Designing an antibody Fv against a heavy-metal-associated domain-containing protein from Arenibacter

Target sequence: MWAVAKIQHLKTDADRLKIIRNLNRILDIRVVDVDVLEGKLFFRYKNSFAFEQAKRELYRIGYPMITYTRSGEPNESTDQSYWT

Starting Fv, numbered sequentially along each chain: VH: EVQLVESGAEVKKPGASVKVSCKASGYGFTEFPIHWVRQAPGQRLEWMGWIAIPMDYPKYSQKFQDRVTITRDTSASTAYMELSSLRSEDTAIYYCARTLEYDWNSRRPYDHVPIAYWGQGTLVTVSS VL: QSALTQPASVSGSPGQSITISCTGTSSDVGLSNYVSWFQQHPGKAPKLMLYDVSKRPSGVSSRFSGSKSGNTASLTISGLQAEDEADYYCSSVTINGRWVFGGGTKLTVL

Computed backbone of the complex, before any changes:
């Protein structure tokens, strides 16, 4: 399963490295990309528990998810305005 | 067998745009990112960007970010690279490429998987 | 964007060993283990010869080996053969997730 999330306070390469380091500790999470310019995190997760772990960890380290899109959501009907 | 088949050669005038296609076969198209790399005659390879196919997630090199758009059509198993505002120095062979398989146990960032499988290349000639 | 530095050309005789260097900075080669090497014959697409500094993909001869020290990665070809005559490119991924290539080295087999 795949997700793209807009991340608050993601502005520098130091922020990128901190996010990668902390998310890599989660067994069922893999970082795909951290885009500093767009403030976006792209990652894979094996199950909904792992997704919630990533969301909590990002909140804990000061980079909360604002909005997100996940693979397997209703196709093409997914609107980022529904997510926080 | 992994195959990437690119669209045919193109001749363009300065200021035009070009859109190169890359049709993938022999693997699950959405399982792997596609990179775009160009090579001007007698010059080095130059990374242009990539797309993480499942989420329509492109990333661009700083040099090209203002002129390049990388997209995909998952139903056609095809990636696209469009380069706008063409100049004579954009004359090059444009390659699409797929990575090696991602090793989940490696914990490497997904954007660090080595480039391995290349299309045949598309010659784009920009001349007045 | 910085390019990785390679010698413009190297040459060797059949049966000899040659080494091609690829020098960058700490941000692309020094701190990264994600160095790859590509072989390109005239009119052909590049072929992956080594990845992760020293790993060979399936079907690549053990005559091709790689190493890294500091900011310099090296490709060594032992038992040089006529078909090894080609251009060779190194690549790396910077700590910010962007790909960079070397300028290329033309290998001539005399």
């Amino acid at each position: 399963m795949w997700a793209v999330a807009k991340i608050q306070h993601l502005k520098t390469d130091a922020d990128r490295l901190k996010i990668i380091r902390n998310l890599n500790r989660i067994l069922d999470i893999r970082v795909v990309d951290v885009d500093v310019l767009e403030g976006k995190l792209f990652f894979r997760y094996k199950n909904s528990f792992a997704f919630e772990q990533a969301k909590r960890e990002l909140y804990r380290i000061g980079y909360p998810m604002i909005t997100y899109t996940r693979s397997g959501e209703p196709n093409e009907s997914t609107d980022q305005s529904y997510w926080t | 067998e992994v195959q990437l088949v690119e669209s045919g050669a193109e001749v363009k005038k300065p200021g035009a745009s070009v859109k190169v296609s890359c049709k993938a076969s022999g693997y699950g198209f959405t399982e792997f990112p596609i990179h775009w790399v160009r090579q001007a005659p007698g010059q080095r390879l130059e990374w242009m960007g990539w797309i993480a196919i499942p989420m329509d997630y492109p990333k661009y090199s700083q040099k090209f970010q203002d002129r390049v758009t990388i997209t995909r059509d998952t139903s056609a198993s095809t990636a696209y690279m469009e380069l706008s505002s063409l100049r004579s120095e954009d004359t090059a062979i444009y390659y699409c490429a797929r990575t090696l398989e991602y090793d989940w146990n490696s914990r490497r960032p997904y954007d660090h998987v080595p480039i391995a499988y290349w299309g045949q290349g598309t010659l784009v000639t920009v001349s007045s | 964007q910085s390019a990785l530095t390679q010698p413009a050309s190297v040459s060797g005789s059949p049966g000899q060993s040659i080494t091609i260097s690829c020098t960058g900075t700490s941000s692309d080669v020094g701190l990264s283990n994600y160095v790859s090497w590509f072989q390109q014959h005239p009119g052909k697409a590049p072929k992956l010869m080594l990845y992760d500094v020293s790993k060979r993909p399936s079907g690549v001869s053990s005559r091709f080996s790689g190493s890294k020290s500091g900011n310099t990665a090296s490709l060594t070809i032992s038992g040089l053969q006529a078909e090894d005559e080609a251009d060779y490119y190194c690549s790396s991924v910077t700590i910010n997730g962007r790909w960079v290539f070397g300028g290329g080295t033309k290998l001539t087999v005399l």

All structures and binding effects here are predictions, not measurements.

1. Problem: The starting Fv is the first parent sequence. What follows from P to V at position 54 and K to S at position 59, both in VH CDR2? Solution: Predicted affinity decreases, and the model cannot place the variant reliably. In the parent, VH P54 rests on target W2 and VH K59 forms a salt bridge with target D33. Serine cannot supply that charge, though either mutation could be responsible.

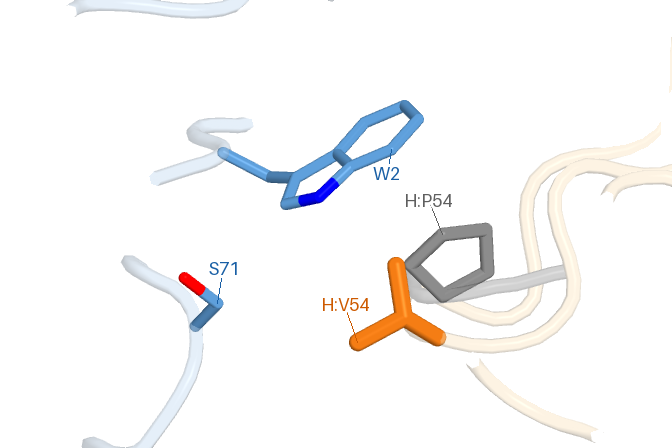
VH P to V at position 54 near target W2 and S71, with the old side chain gray, the new orange and the target blue. Dashes in these pictures mark polar contacts in a single prediction; the description keeps to bonds found in a majority of the models.

2. Problem: How does VH fare with P to I at position 54, Y to I at position 57 and Y to R at position 110? Solution: It is far less likely to bind, by the model, and no dependable pose emerges. The parent's VH Y57 covers target V4 and F42 and hydrogen-bonds to D33, while VH P54 and Y110 touch target W2. Replacing three contacting rings at once obscures which matters.

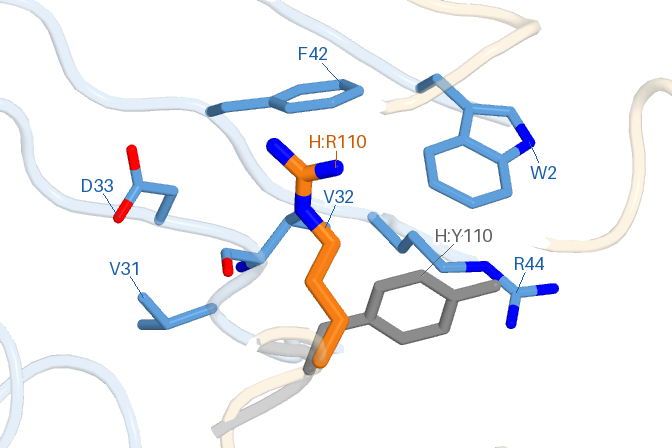
VH Y to R at position 110, overlaid on the parent's pose near target W2, V31 and V32.

3. Problem: What if VH CDR3 takes Y to F at position 102, R to S at position 107 and Y to R at position 110? Solution: The set is predicted to be harmless, and the parent stays. VH F102 keeps target R30 and adds R44, while VH S107 removes a positive charge near R30. However, VH R110 brings one near target R16, which loses its salt bridge to VH D111. Gains and losses may cancel.

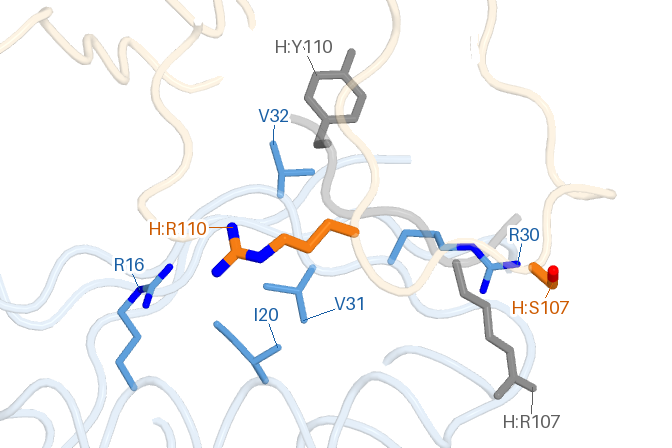
VH Y to R at position 110 and R to S at position 107, with the parent overlaid on the new pose near target R16 and R30.

4. Problem: Do R to Y at VH position 108 and G to S at VL position 97 matter? Solution: Predicted affinity is about level, so neither is kept. VH position 108 has no stable contact either way. VL S97 gains a hydrogen bond to target D33, perhaps adding little because VH already engages that carboxylate.

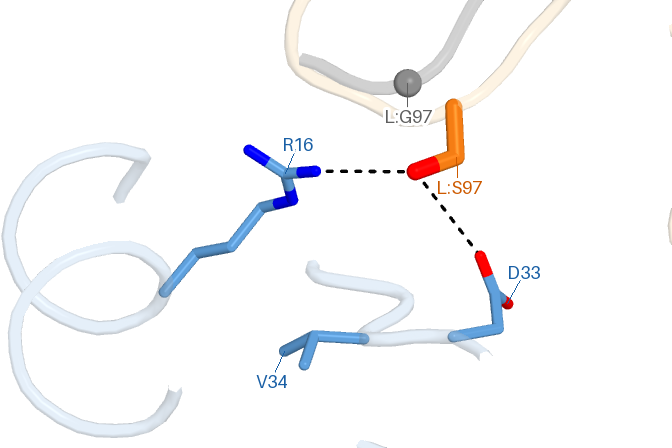
VL G to S at position 97 near target R16, D33 and V34.

5. Problem: What comes of Y to F at position 57 and Y to I at position 110 in VH? Solution: The variant is inferior by the score, and its pose is uncertain. Phenylalanine lacks the hydroxyl with which VH Y57 can bond to target D33. That is a plausible cost, but the ring lying against target W2 and V32 is replaced too.

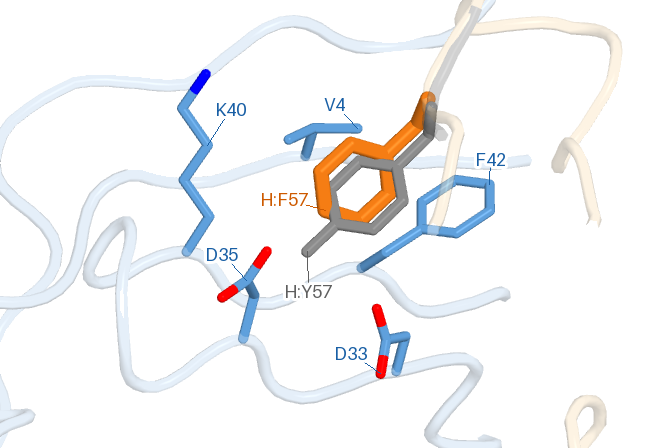
VH Y to F at position 57 near target V4, D33 and F42.

6. Problem: What is the effect of Y to R at VH position 102 with R to I at VL position 98? Solution: The pair is predicted to be harmful, leaving no trustworthy pose. VH Y102 lies against target R30, so an arginine there may be repelled. VL R98 only grazes target L37, but its replacement could also contribute.

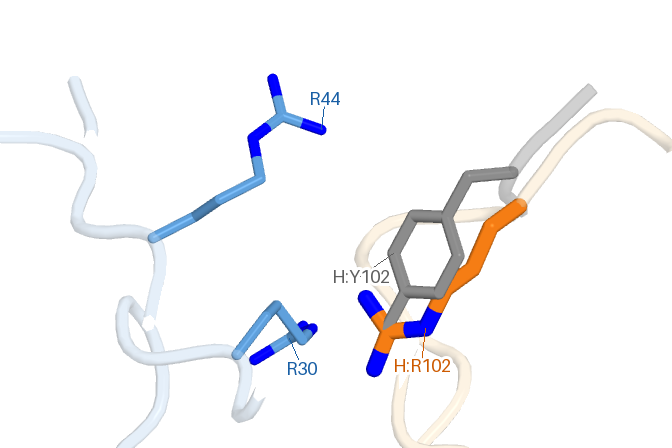
VH Y to R at position 102 near target R30 and R44.

7. Problem: How do P to M at position 109 and Y to F at position 110 affect VH CDR3? Solution: The model finds binding about equally likely, and the parent stands. VH M109 settles against target I20 and V31. VH F110 keeps the backbone bond to target V31 but trades W2 for R44. Losing the salt bridge from VH D111 to target R16 may offset the added packing.

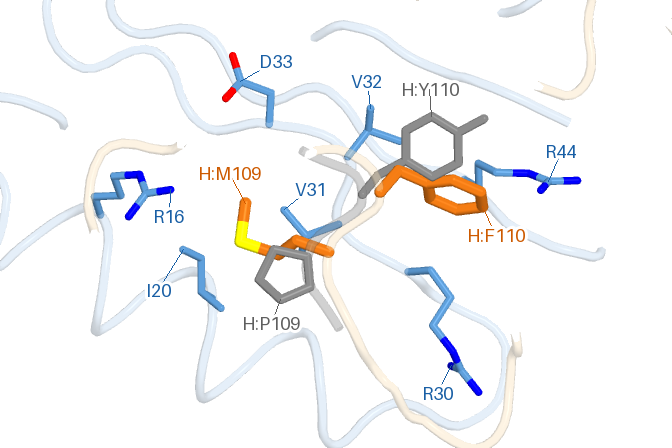
VH Y to F at position 110 and P to M at position 109 near target I20, V31 and R44.

8. Problem: What about T to E at position 99, Y to L at position 110 and H to L at position 112, all in VH? Solution: Predicted affinity increases greatly, and this becomes the parent sequence. VH L110 leaves target W2, V31 and V32 for I20, a hydrophobic helix residue well matched to leucine. The VH P109 backbone gains a hydrogen bond to target N24, and VH Y102 moves from target R30 to R44, though VH D111 loses its salt bridge. VH E99 and L112 make little or no contact. A reseated loop may explain the gain, but no mutation is tested alone.

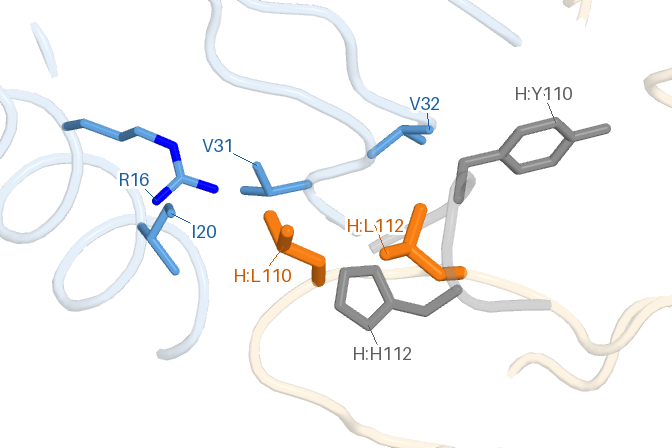
VH Y to L at position 110 and H to L at position 112, with the parent overlaid on the new pose near target I20 and V32.

9. Problem: What happens with R to K at VH position 107, plus N to S at position 96 and G to A at position 97 in VL? Solution: The variant is less likely to bind, by the model, and is dropped. VH K107 bonds to the backbone of target N24, I26 and I29, remaining near R30 like the arginine. Both new VL residues merely brush target D33. These contacts do not explain the decline.

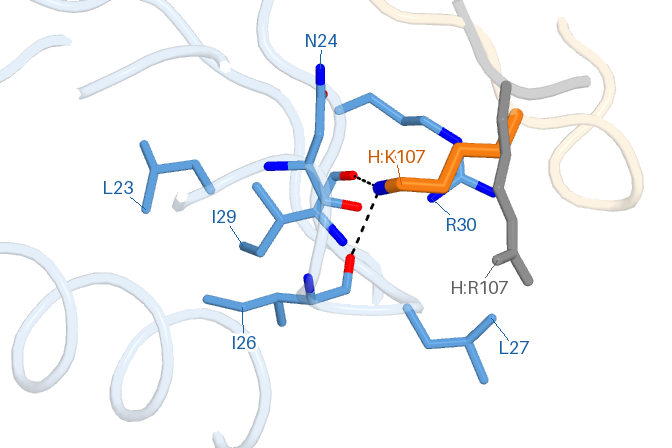
VH R to K at position 107 near target N24, I26, I29 and R30.

10. Problem: Does anything change with F to H at VH position 32 and I to L at VL position 95? Solution: The pair is predicted to be helpful, and both mutations enter the parent sequence. VH position 32, in CDR1, has no lasting contact before or after, and VL L95 keeps the backbone bond to target R16. The contacts offer no reason for the gain.

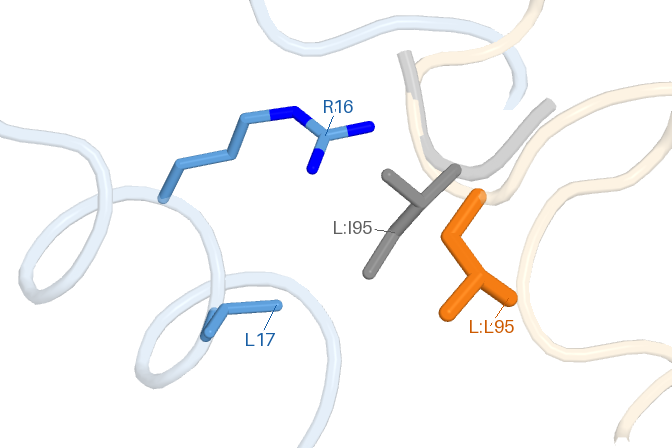
VL I to L at position 95 near target R16 and L17.

11. Problem: How does VH CDR3 respond to R to Y at position 107 and P to R at position 109? Solution: Predicted affinity decreases sharply. The parent's VH R107 bonds to the backbone of target N24 and L27, whereas Y107 finds no steady partner. VH R109 also loses proline's backbone bond to target N24. The loop seems to lose its hold on the helix end.

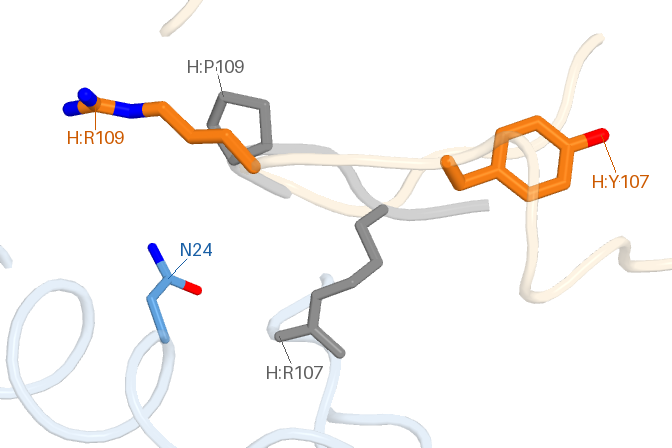
VH R to Y at position 107 and P to R at position 109, with the parent overlaid on the new pose near target N24.

12. Problem: What results from M to I at position 55 and L to H at position 112 in VH, with S to R at VL position 32? Solution: The variant is far inferior by the score. Branched VH I55 no longer reaches target F42 or S71, and VH R107 loses its bonds to the target backbone. VH H112 gains one to target V32, apparently too little compensation, while VL R32 stays clear of the interface. The blame cannot be divided.

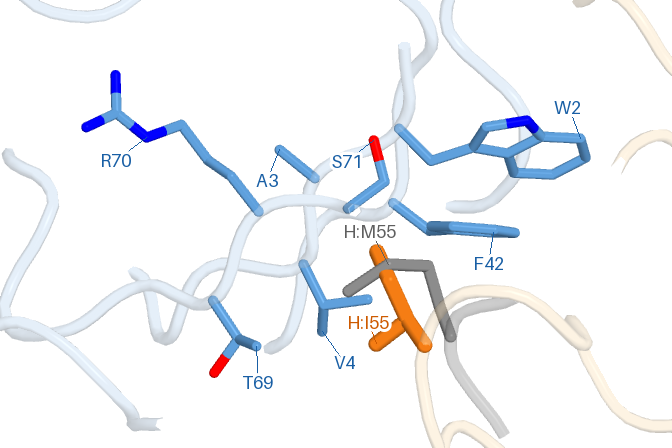
VH M to I at position 55 near target W2, V4, F42 and S71.

13. Problem: Where do Y to W at position 57 and R to H at position 107 leave VH? Solution: Binding is less likely, by the model. VH W57 retains the bond to target D33 and adds D35, K40 and L41, but the pose shifts and VH M55 loses target T69 and R70. VH H107 bonds to the backbone of target R25 instead of N24 and L27. The larger ring may displace its neighbors.

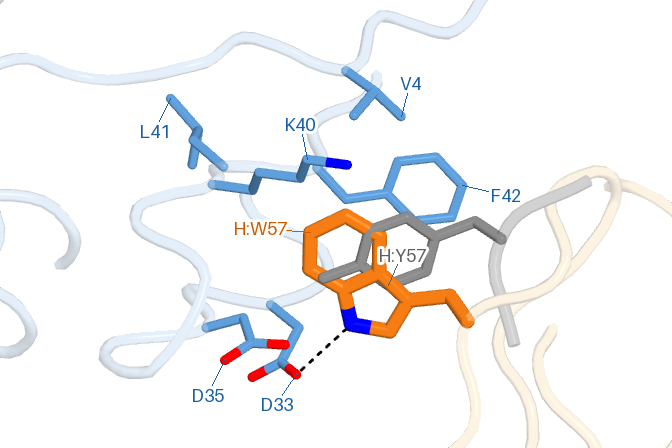
VH Y to W at position 57 near target D33, D35, K40 and F42.

14. Problem: What do W to H at position 104 and P to L at position 109 do in VH? Solution: Together they are predicted to be harmful. VH W104 spans target D28, R30, R44, Y45 and K46, whereas H104 touches Y82 and T84 in the target's tail. VH L109 keeps the bond to target N24 and adds I20, so losing the broad indole, well suited to lying against long basic side chains, seems the likelier cause.

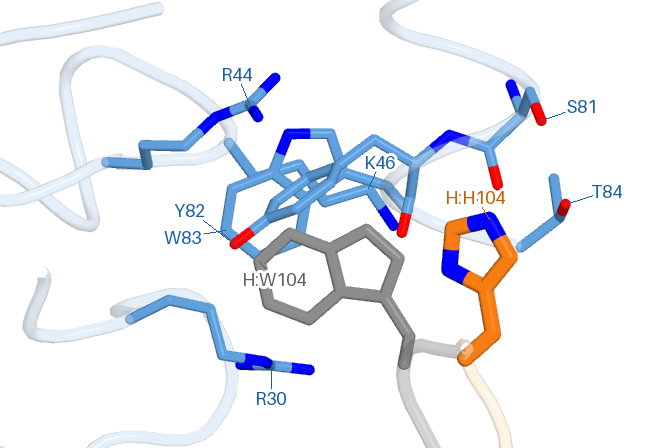
VH W to H at position 104 near target R30, R44, Y82 and T84.

15. Problem: How do S to N at position 106 and D to P at position 111 play out in VH? Solution: Predicted affinity decreases steeply. VH D111 pairs backbone to backbone with target V31. Proline, which has no amide hydrogen, loses that pairing and bonds to target R44 instead, while VH M55 loses target W2, R70 and S71. VH position 106 has little contact either way, making proline the likelier cause.

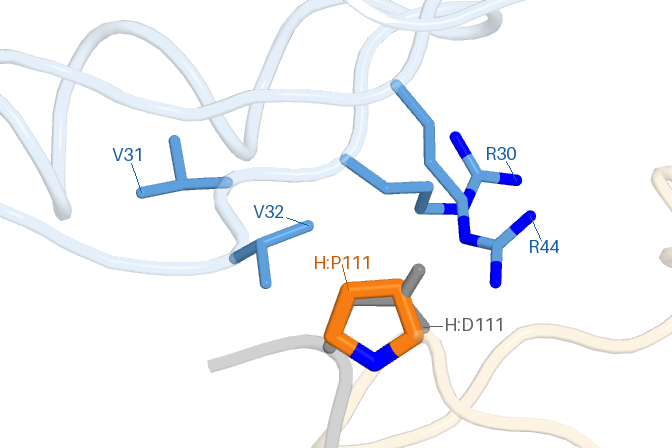
VH D to P at position 111 near target R30, V31, V32 and R44.

16. Problem: What is the outcome of S to I at position 106 with R to K at position 107 in VH? Solution: The variant is superior by the score and becomes the parent sequence. VH K107 bonds to the backbone of target N24 and I26, rather than N24 and L27, and packs against N24. Its amino group plausibly suits the exposed carbonyls at the helix end. VH I106 only skims target R30. Lysine also appears in trial 9's decline, so the accompanying mutations or the changed parent probably matter.

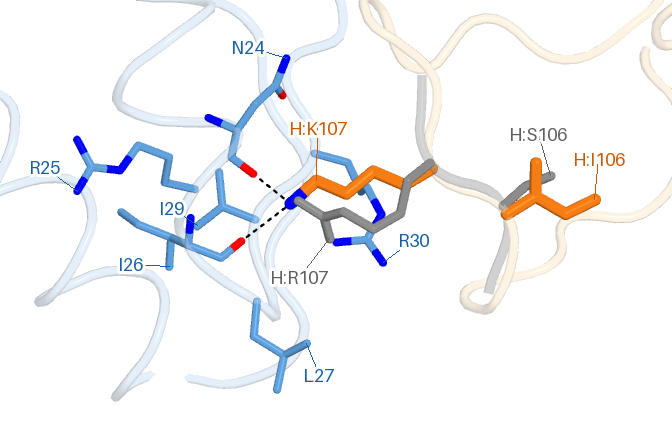
VH R to K at position 107 and S to I at position 106 near target N24, I26 and R30.

17. Problem: What if VH takes P to L at position 33, M to L at position 55 and Y to D at position 102? Solution: Predicted affinity hardly moves, and the parent is retained. VH D102 swaps packing on target R44 for a salt bridge, and VH D111 forms another with R44. VH L55 gains target A3 but loses F42 and R70, while VH L33 gives up a faint touch on target W2. These exchanges may balance.

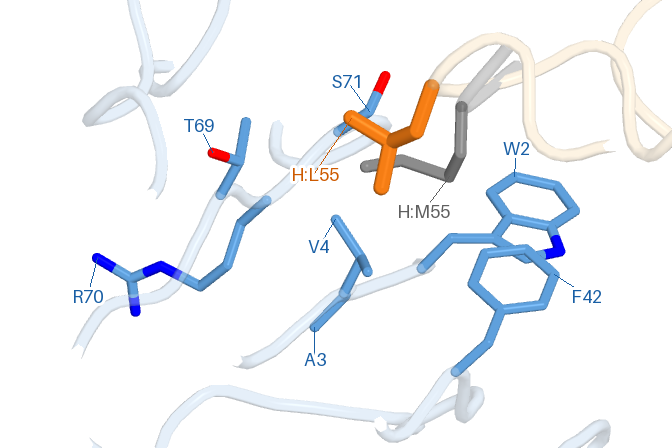
VH M to L at position 55 near target W2, A3, V4 and T69.

18. Problem: How does VH do with E to D at position 31 and M to L at position 55? Solution: The pair is predicted to be harmless but is not adopted. VH position 31 only grazes target W2 with either acid. VH L55 gains target A3, loses T69 and R70, and still covers W2, V4 and F42, suggesting leucine can fill this hydrophobic patch.

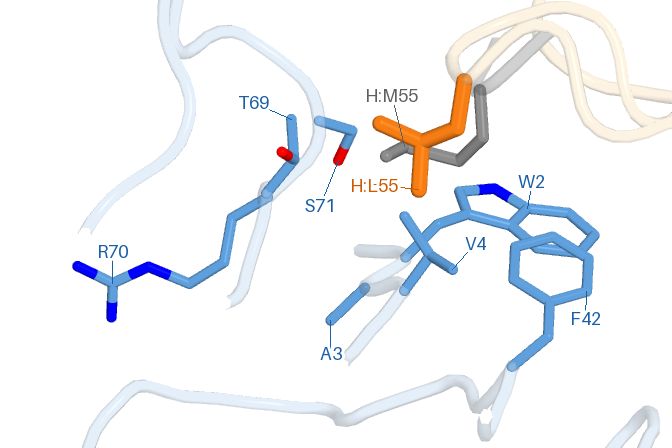
VH M to L at position 55 near target W2, V4, F42 and S71.

The best design carries the mutations of trials 8, 10 and 16, has a confidently modelled interface, and is far superior to the start by the score: VH: EVQLVESGAEVKKPGASVKVSCKASGYGFTEHPIHWVRQAPGQRLEWMGWIAIPMDYPKYSQKFQDRVTITRDTSASTAYMELSSLRSEDTAIYYCARELEYDWNIKRPLDLVPIAYWGQGTLVTVSS VL: QSALTQPASVSGSPGQSITISCTGTSSDVGLSNYVSWFQQHPGKAPKLMLYDVSKRPSGVSSRFSGSKSGNTASLTISGLQAEDEADYYCSSVTLNGRWVFGGGTKLTVL

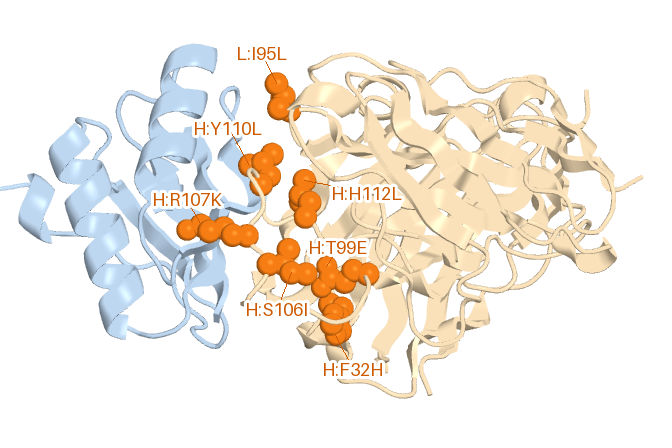
The final complex, with the target pale blue, the Fv pale orange and side chains that differ from the start as orange spheres.

On the target's strands, the predictions favor hydrophobic cover of W2, V4 and F42, with proline at VH position 54, methionine or leucine at 55 and tyrosine at 57. VH Y57 and K59 give target D33 a hydrogen bond and a countercharge. The basic patch of target R30, R44 and K46 favors tryptophan at VH position 104 and accepts an aromatic or acidic residue at 102.

Along the target's helix, the predictions favor leucine at VH position 110 against I20, and lysine or arginine at VH position 107 to bond with the backbone around N24. Backbone bonds from VH P109, VH D111 and VL L95 hold target N24, V31 and R16, respectively.

Because mutations come in groups, the warnings are inferences. The predictions argue against replacing VH Y57 or W104, and against isoleucine at VH position 55, arginine at 102, rings at 107 and proline at 111.